Q: What surface of the target does the binder cover?

A: It lies across several strands and their neighbouring loops on the FAD-binding FR-type domain of IrtA, the mycobactin import ATP-binding/permease protein of Mycolicibacterium smegmatis. All structures and outcomes here are predictions, with no affinity measurements behind them.

Q: The target sequence is: ARDHQATVVSTEAITPNLLRLRMVSPTLFEDAVAEPTSWLRFWFPDPAGSKTEFQRAYTMSEMSPETGEFAIDVVLHEPAGPASRWARSAKPGDAIAVMTLGSAGFSVPE

The starting design, a 70-residue minibinder, is: GLEYRIKETIKLLKKGGVKNPKVFKAYIKIIKKMTDIEFKVLLRQLKVEALNAAYYSGYPSDAYIPQNNL

This is the structural model for those sequences.
Amino acid sequence: ARDHQATVVSTEAITPNLLRLRMVSPTLFEDAVAEPTSWLRFWFPDPAGSKTEFQRAYTMSEMSPETGEFAIDVVLHEPAGPASRWARSAKPGDAIAVMTLGSAGFSVPE
Amino acid sequence: GLEYRIKETIKLLKKGGVKNPKVFKAYIKIIKKMTDIEFKVLLRQLKVEALNAAYYSGYPSDAYIPQNNL
Repeated sequence: ARDHQATVVSTEAITPNLLRLRMVSPTLFEDAVAEPTSWLRFWFPDPAGSKTEFQRAYTMSEMSPETGEFAIDVVLHEPAGPASRWARSAKPGDAIAVMTLGSAGFSVPE
Repeated sequence: GLEYRIKETIKLLKKGGVKNPKVFKAYIKIIKKMTDIEFKVLLRQLKVEALNAAYYSGYPSDAYIPQNNL
């Protein structure tokens, strides 16, 4: 599997409980098809500090293959899981590993 | 309404491999308070997690944990 690095560019609260993470990766779109049905697998650190990583799948809410920029939307809630905890504290420059499954032939409802 | 939210959420959590009743209970509390746009995003996330779990059927790692939440 090919791991890509994505770096946080900015975050935006769409609602108090819905956070958009804008990120950039120089290599992601070499492997990923920039289509609405594409999804990514993020490897989030364990909030407890162990070496375990937690994979979560997201579709992109924004994508710009020419610049390598993209966004995912994370619902924030309590109790928070690894993705929620990471997203809540993400700052520009923070990096995370992301993998692609490529474009799938499925529909994701709006 | 709320009955629709619960039914769809539990269905998708089960498809994503969630078996723990405490997780179901936590999601029910969360979805009661969501706006419609937040709930639509949650459903999208749960659908993609269910597809990802099907892809990883038989995967030996414990890295996939469908209690995302999220």

The first trial is E49W, in the binder's third helix. How does it fare?

A: It ranks lower than the start. The binder's Glu49 rests against target Arg56 and Ala57 and hydrogen-bonds to the Ala57 backbone. With tryptophan, the binder cannot be placed reliably. A bulky ring probably cannot reproduce the carboxylate's bond.

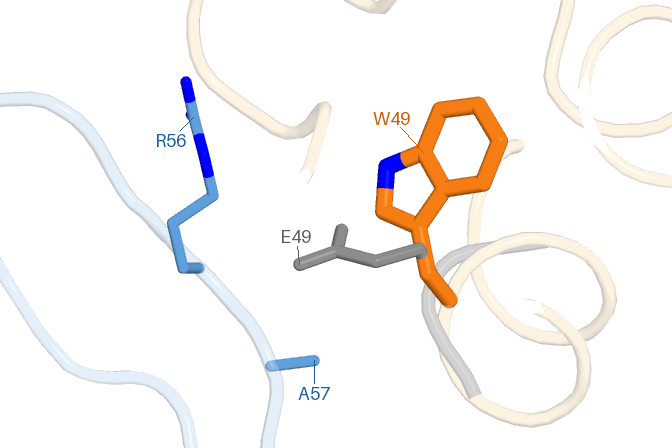
E49W is shown near target Arg56 and Ala57, with the old side chain gray, the new one orange and target residues blue. Here and below, any dashes link polar atoms that lie close in one sampled model; the text follows the consensus of the predictions, so the two can differ.

Q: What about E38Y, earlier in that helix?

A: Predicted affinity is far lower. The binder's Glu38 hydrogen-bonds to target Thr15 and sits against Thr15 and Asn17. The variant has no dependable binding position, which suggests that an aromatic ring suits this polar spot poorly, even with a hydroxyl.

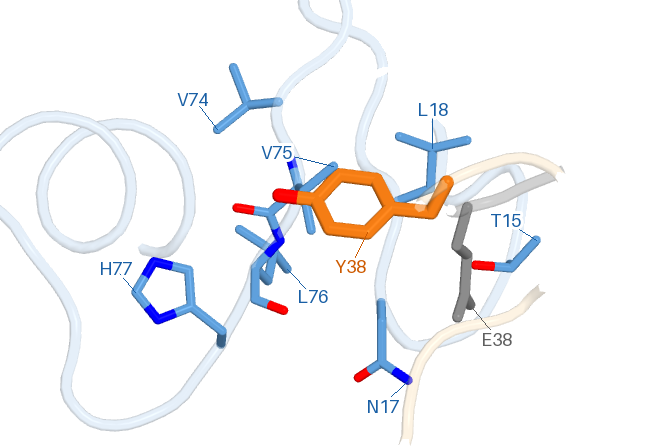
E38Y is shown with target Thr15, Asn17, Leu18 and Val74 through His77.

Q: And E49D, which keeps the negative charge?

A: It scores below the start, and its placement is uncertain. Aspartate is one carbon shorter than glutamate and may not reach the backbone of target Ala57. Charge alone seems insufficient.

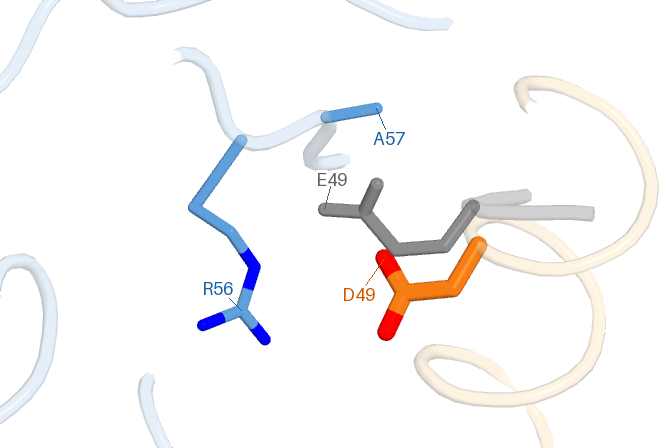
E49D is shown beside target Arg56 and Ala57.

Q: What does L70F do, at the end of the binder's terminal loop?

A: It ranks about level, so the start remains the working design. Like leucine, phenylalanine touches target His77 and forms a backbone-to-backbone hydrogen bond with target Gly81, a bond that needs no particular side chain. Binder Leu51 also gains contact with target Val108, without evident benefit.

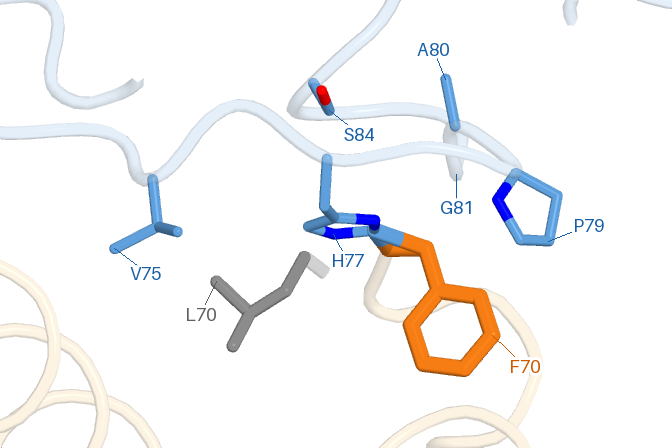
L70F is shown among target Val75, His77, Pro79, Ala80, Gly81 and Ser84.

Q: How does Y27W, in the second helix, compare?

A: It is expected to enhance affinity greatly, and it becomes the working design. Binder Tyr27 has no consistent target contact, whereas tryptophan lies against target His77. The larger ring plausibly spans a gap that tyrosine leaves open. Binder Ile30 also gains contact with target Glu78, while binder Lys47 leaves target Pro109.

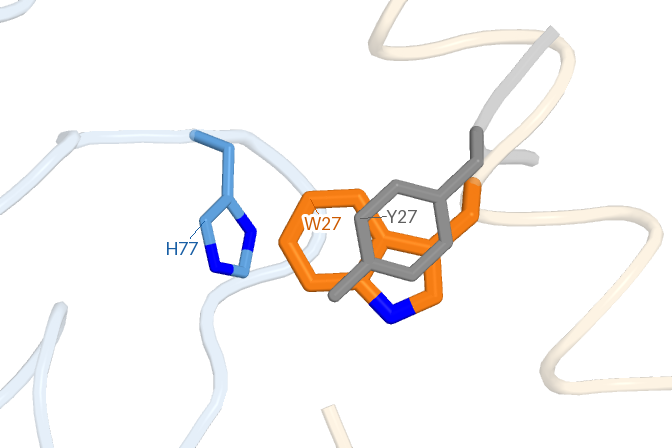
Y27W is shown next to target His77.

Q: With Trp27 in place, what happens with Y59P, in the loop after the third helix?

A: It is inferior by the score. Neither residue engages the target steadily, but binder Ile30 loses target Glu78, and binder Arg44 loses its hydrogen bond to target Thr59. Proline may act indirectly by restricting the backbone; contacts at the position itself offer no explanation.

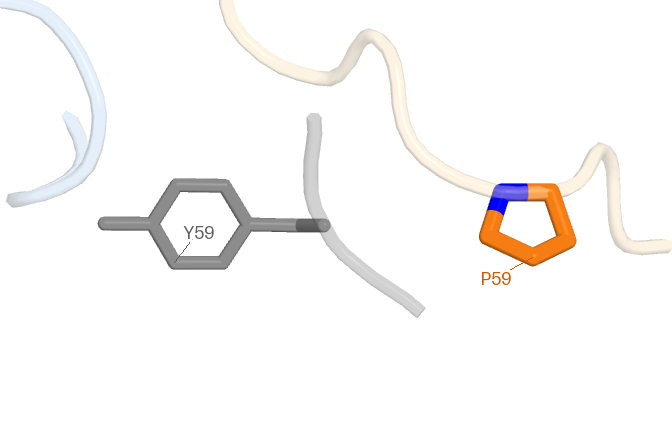
Y59P is shown with no target residue near enough to draw.

Q: What about I30L, in the second helix?

A: That substitution ranks lower. Isoleucine touches target His77 and Glu78, while leucine keeps only His77. Elsewhere, binder Trp27 and Leu42 replace Val41 against target Val75, binder Glu38 gains a hydrogen bond to target Asn17, and binder Glu49 stops packing against target Ala57. Moving the side chain's branch apparently rearranges the fit, and the new contacts do not compensate.

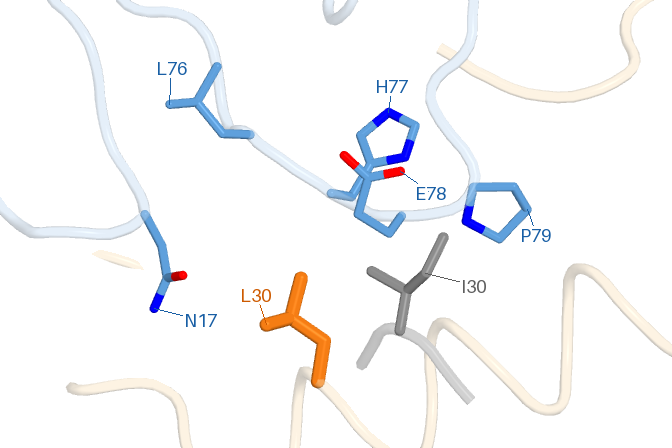
I30L is shown with target Asn17 and Leu76 through Pro79.

Q: How does L70F fare in the design carrying Trp27?

A: Here it scores below the working design. In this background, binder Leu70 rests on target His77 and Pro79, whereas phenylalanine makes no lasting contact. Binder Ile30 also loses target Glu78. The tail seems to sit differently now, which may be why a previously neutral substitution carries a cost.

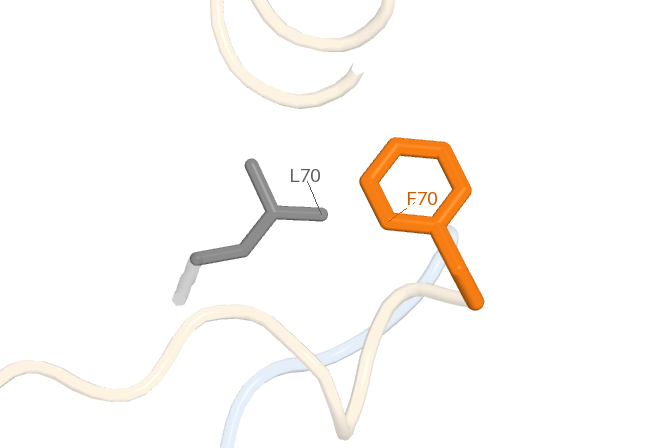
L70F is shown with no target residue within drawing range.

Q: And I30N, a polar residue in the second helix?

A: Predicted affinity is essentially unchanged, and Ile30 stays. Asparagine still touches target His77 and hydrogen-bonds to the backbone of target Glu78. Packing is lost between binder Glu49 and target Ala57, and between binder Tyr55 and target Phe106. Taken with the leucine result, this suggests that engaging Glu78 matters, by either packing or hydrogen bonding.

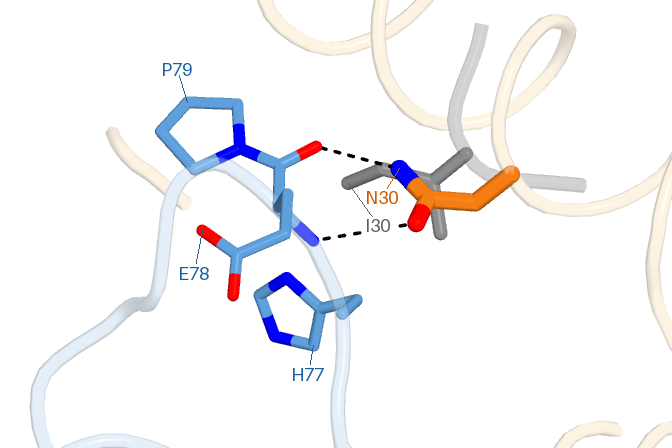
I30N is shown beside target His77, Glu78 and Pro79.

Q: What follows from Y56R, late in the third helix?

A: It is expected to reduce affinity. In the working design, binder Tyr56 only grazes target Arg41 and Gln55. Arginine hydrogen-bonds to the Gln55 backbone but brings a positive charge near the target's own Arg56, and repulsion may outweigh the bond. Binder Ile30 and Glu49 also lose their packing against target Glu78 and Ala57, respectively.

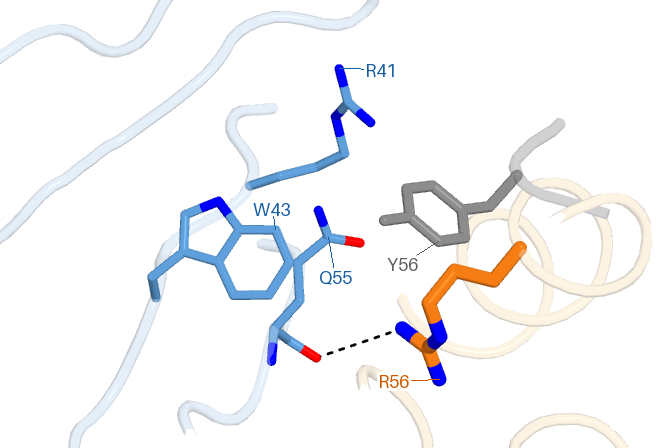
Y56R is shown with target Arg41, Trp43 and Gln55.

Q: What does E38P do in the third helix?

A: It ranks far lower. Proline gives up glutamate's contacts with target Thr15 and Asn17, and the binder shifts. Its Met34 now meets target Asn17 and His77, and its Asp36 hydrogen-bonds to Thr15. However, binder Trp27, Ile30 and Val41 lose target His77, Glu78 and Val75, respectively. Glu38 thus appears to help position the wider interface, though proline may also disturb the helix.

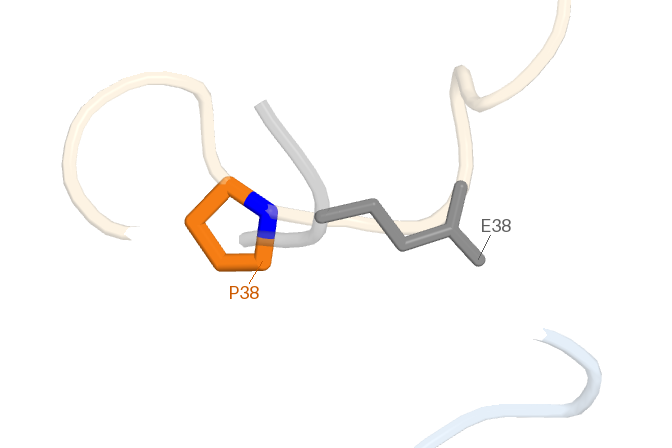
E38P is shown without target residues, as none is close enough.

Q: How about Q45F, in the middle of that helix?

A: It scores far below the working design. Binder Gln45 hydrogen-bonds to the backbone of target Ala57 and leans on target Tyr58. With phenylalanine, no reliable arrangement emerges. Its ring cannot supply that hydrogen bond and may crowd the strand.

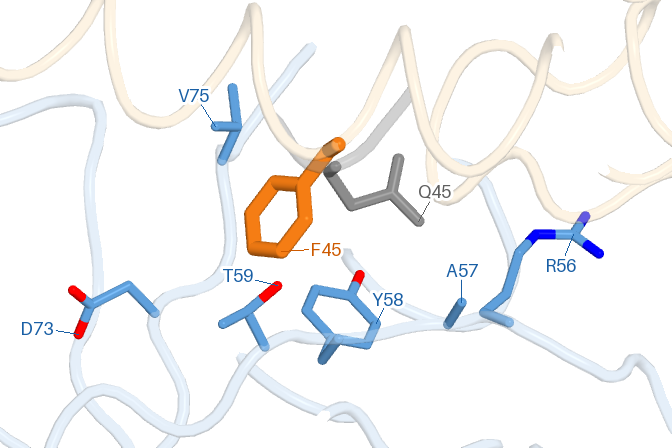
Q45F is shown with target Arg56 through Thr59, Asp73 and Val75.

Q: Where does E38D rank?

A: Far lower, and the binder's position is unresolved. The charge is retained, so the likely problem is reach: the shorter side chain may miss the hydroxyl of target Thr15.

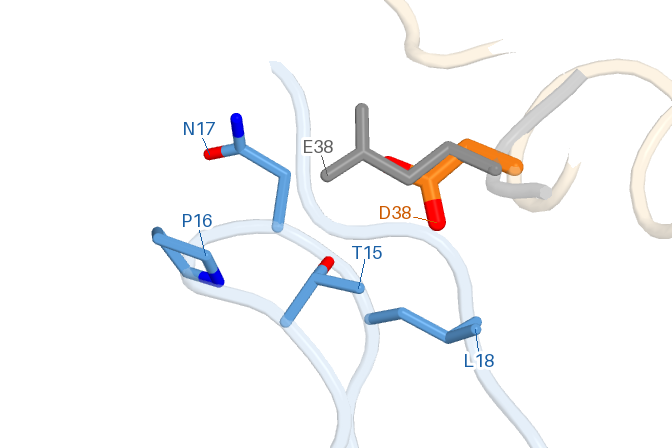
E38D is shown beside target Thr15, Pro16, Asn17 and Leu18.

Q: And E38L?

A: Predicted affinity is far lower, with no trustworthy placement. Leucine offers nonpolar surface, but its side chain cannot hydrogen-bond to target Thr15. Together, the substitutions here suggest that glutamate's length and polar tip are both needed.

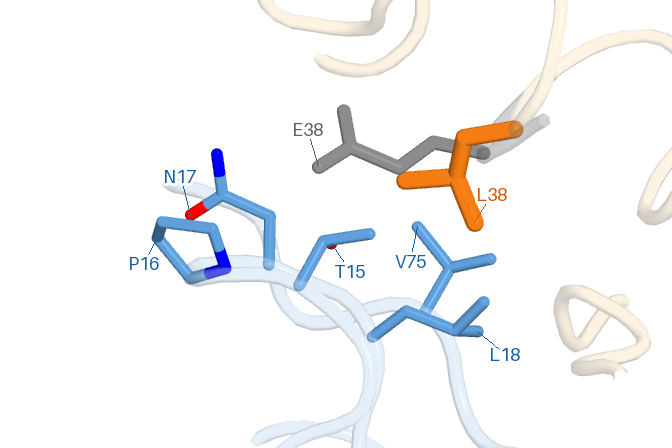
E38L is shown with target Thr15 through Leu18 and Val75.

Q: What is the result of Q45I?

A: It is much inferior by the score, and how it would sit is unclear. Isoleucine, like phenylalanine, lacks the amide that bonds to target Ala57. Since it is the smaller of the two, the missing bond is a likelier shared cause than bulk alone.

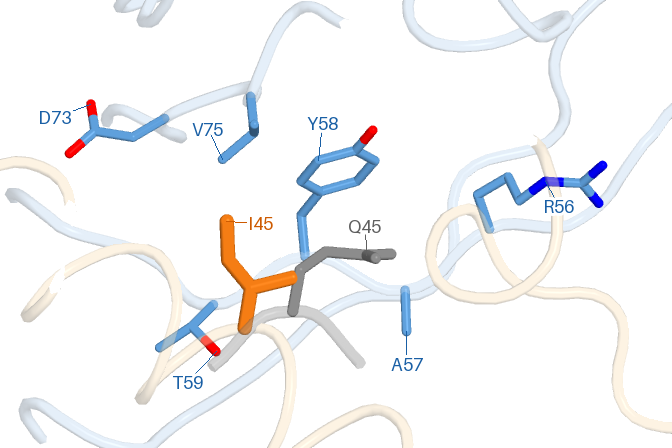
Q45I is shown among target Arg56 through Thr59, Asp73 and Val75.

Q: What about I65K, in the terminal loop?

A: It scores above the working design and is carried forward. Binder Ile65 touches target Phe54, while lysine has no persistent target contact. Binder Asn69 gains a hydrogen bond to target Arg56, and binder Val48 gains contact with target Tyr58. Binder Arg44 loses its bond to target Thr59, and binder Glu49 and Tyr55 lose packing against target Ala57 and Phe106. A solvent-facing lysine may let the tail settle differently, but these mixed changes do not clearly explain the gain.

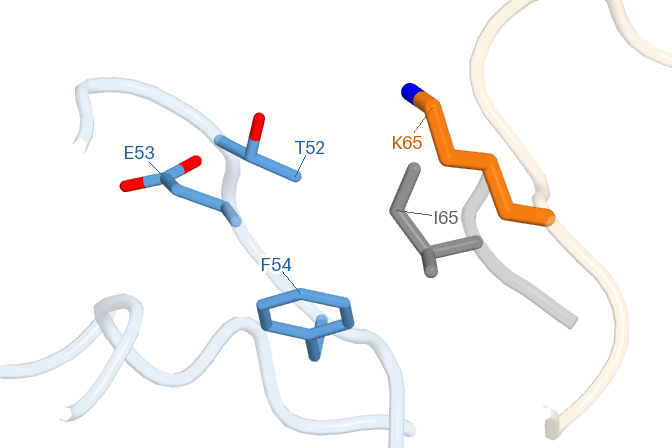
I65K is shown near target Thr52, Glu53 and Phe54.

Q: Which design is best overall?

A: The one carrying Y27W and I65K, which ranks far higher than the start and has a confidently predicted interface. Its sequence is: GLEYRIKETIKLLKKGGVKNPKVFKAWIKIIKKMTDIEFKVLLRQLKVEALNAAYYSGYPSDAYKPQNNL

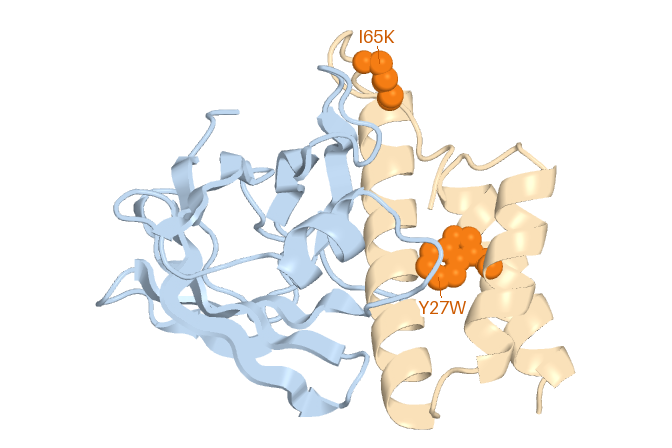
The final complex is shown with the target pale blue, the binder pale orange, and the Y27W and I65K side chains as orange spheres.

Q: What does this target want from a binder?

A: The predictions favor long polar side chains along the binder's third helix: Glu38 for target Thr15, and Gln45 and Glu49 for the backbone of target Ala57. Between them, binder Val41 covers target Leu18, Asp73 and Val75, and binder Val48 covers target Trp39, Ala57 and Tyr58. Binder Asn52 hydrogen-bonds to target Trp39 and Gln55, although it and these valines are untested.

At the target loop around His77 and Glu78, the predictions favor tryptophan at binder position 27, and isoleucine or asparagine over leucine at 30. In the tail, they favor lysine over isoleucine at 65 and, with Trp27 present, leucine over phenylalanine at 70. They argue against shortening either key glutamate, putting nonpolar or aromatic residues at 38, 45 or 49, introducing proline at 38 or 59, and replacing binder Tyr56 with a positive charge near target Arg56.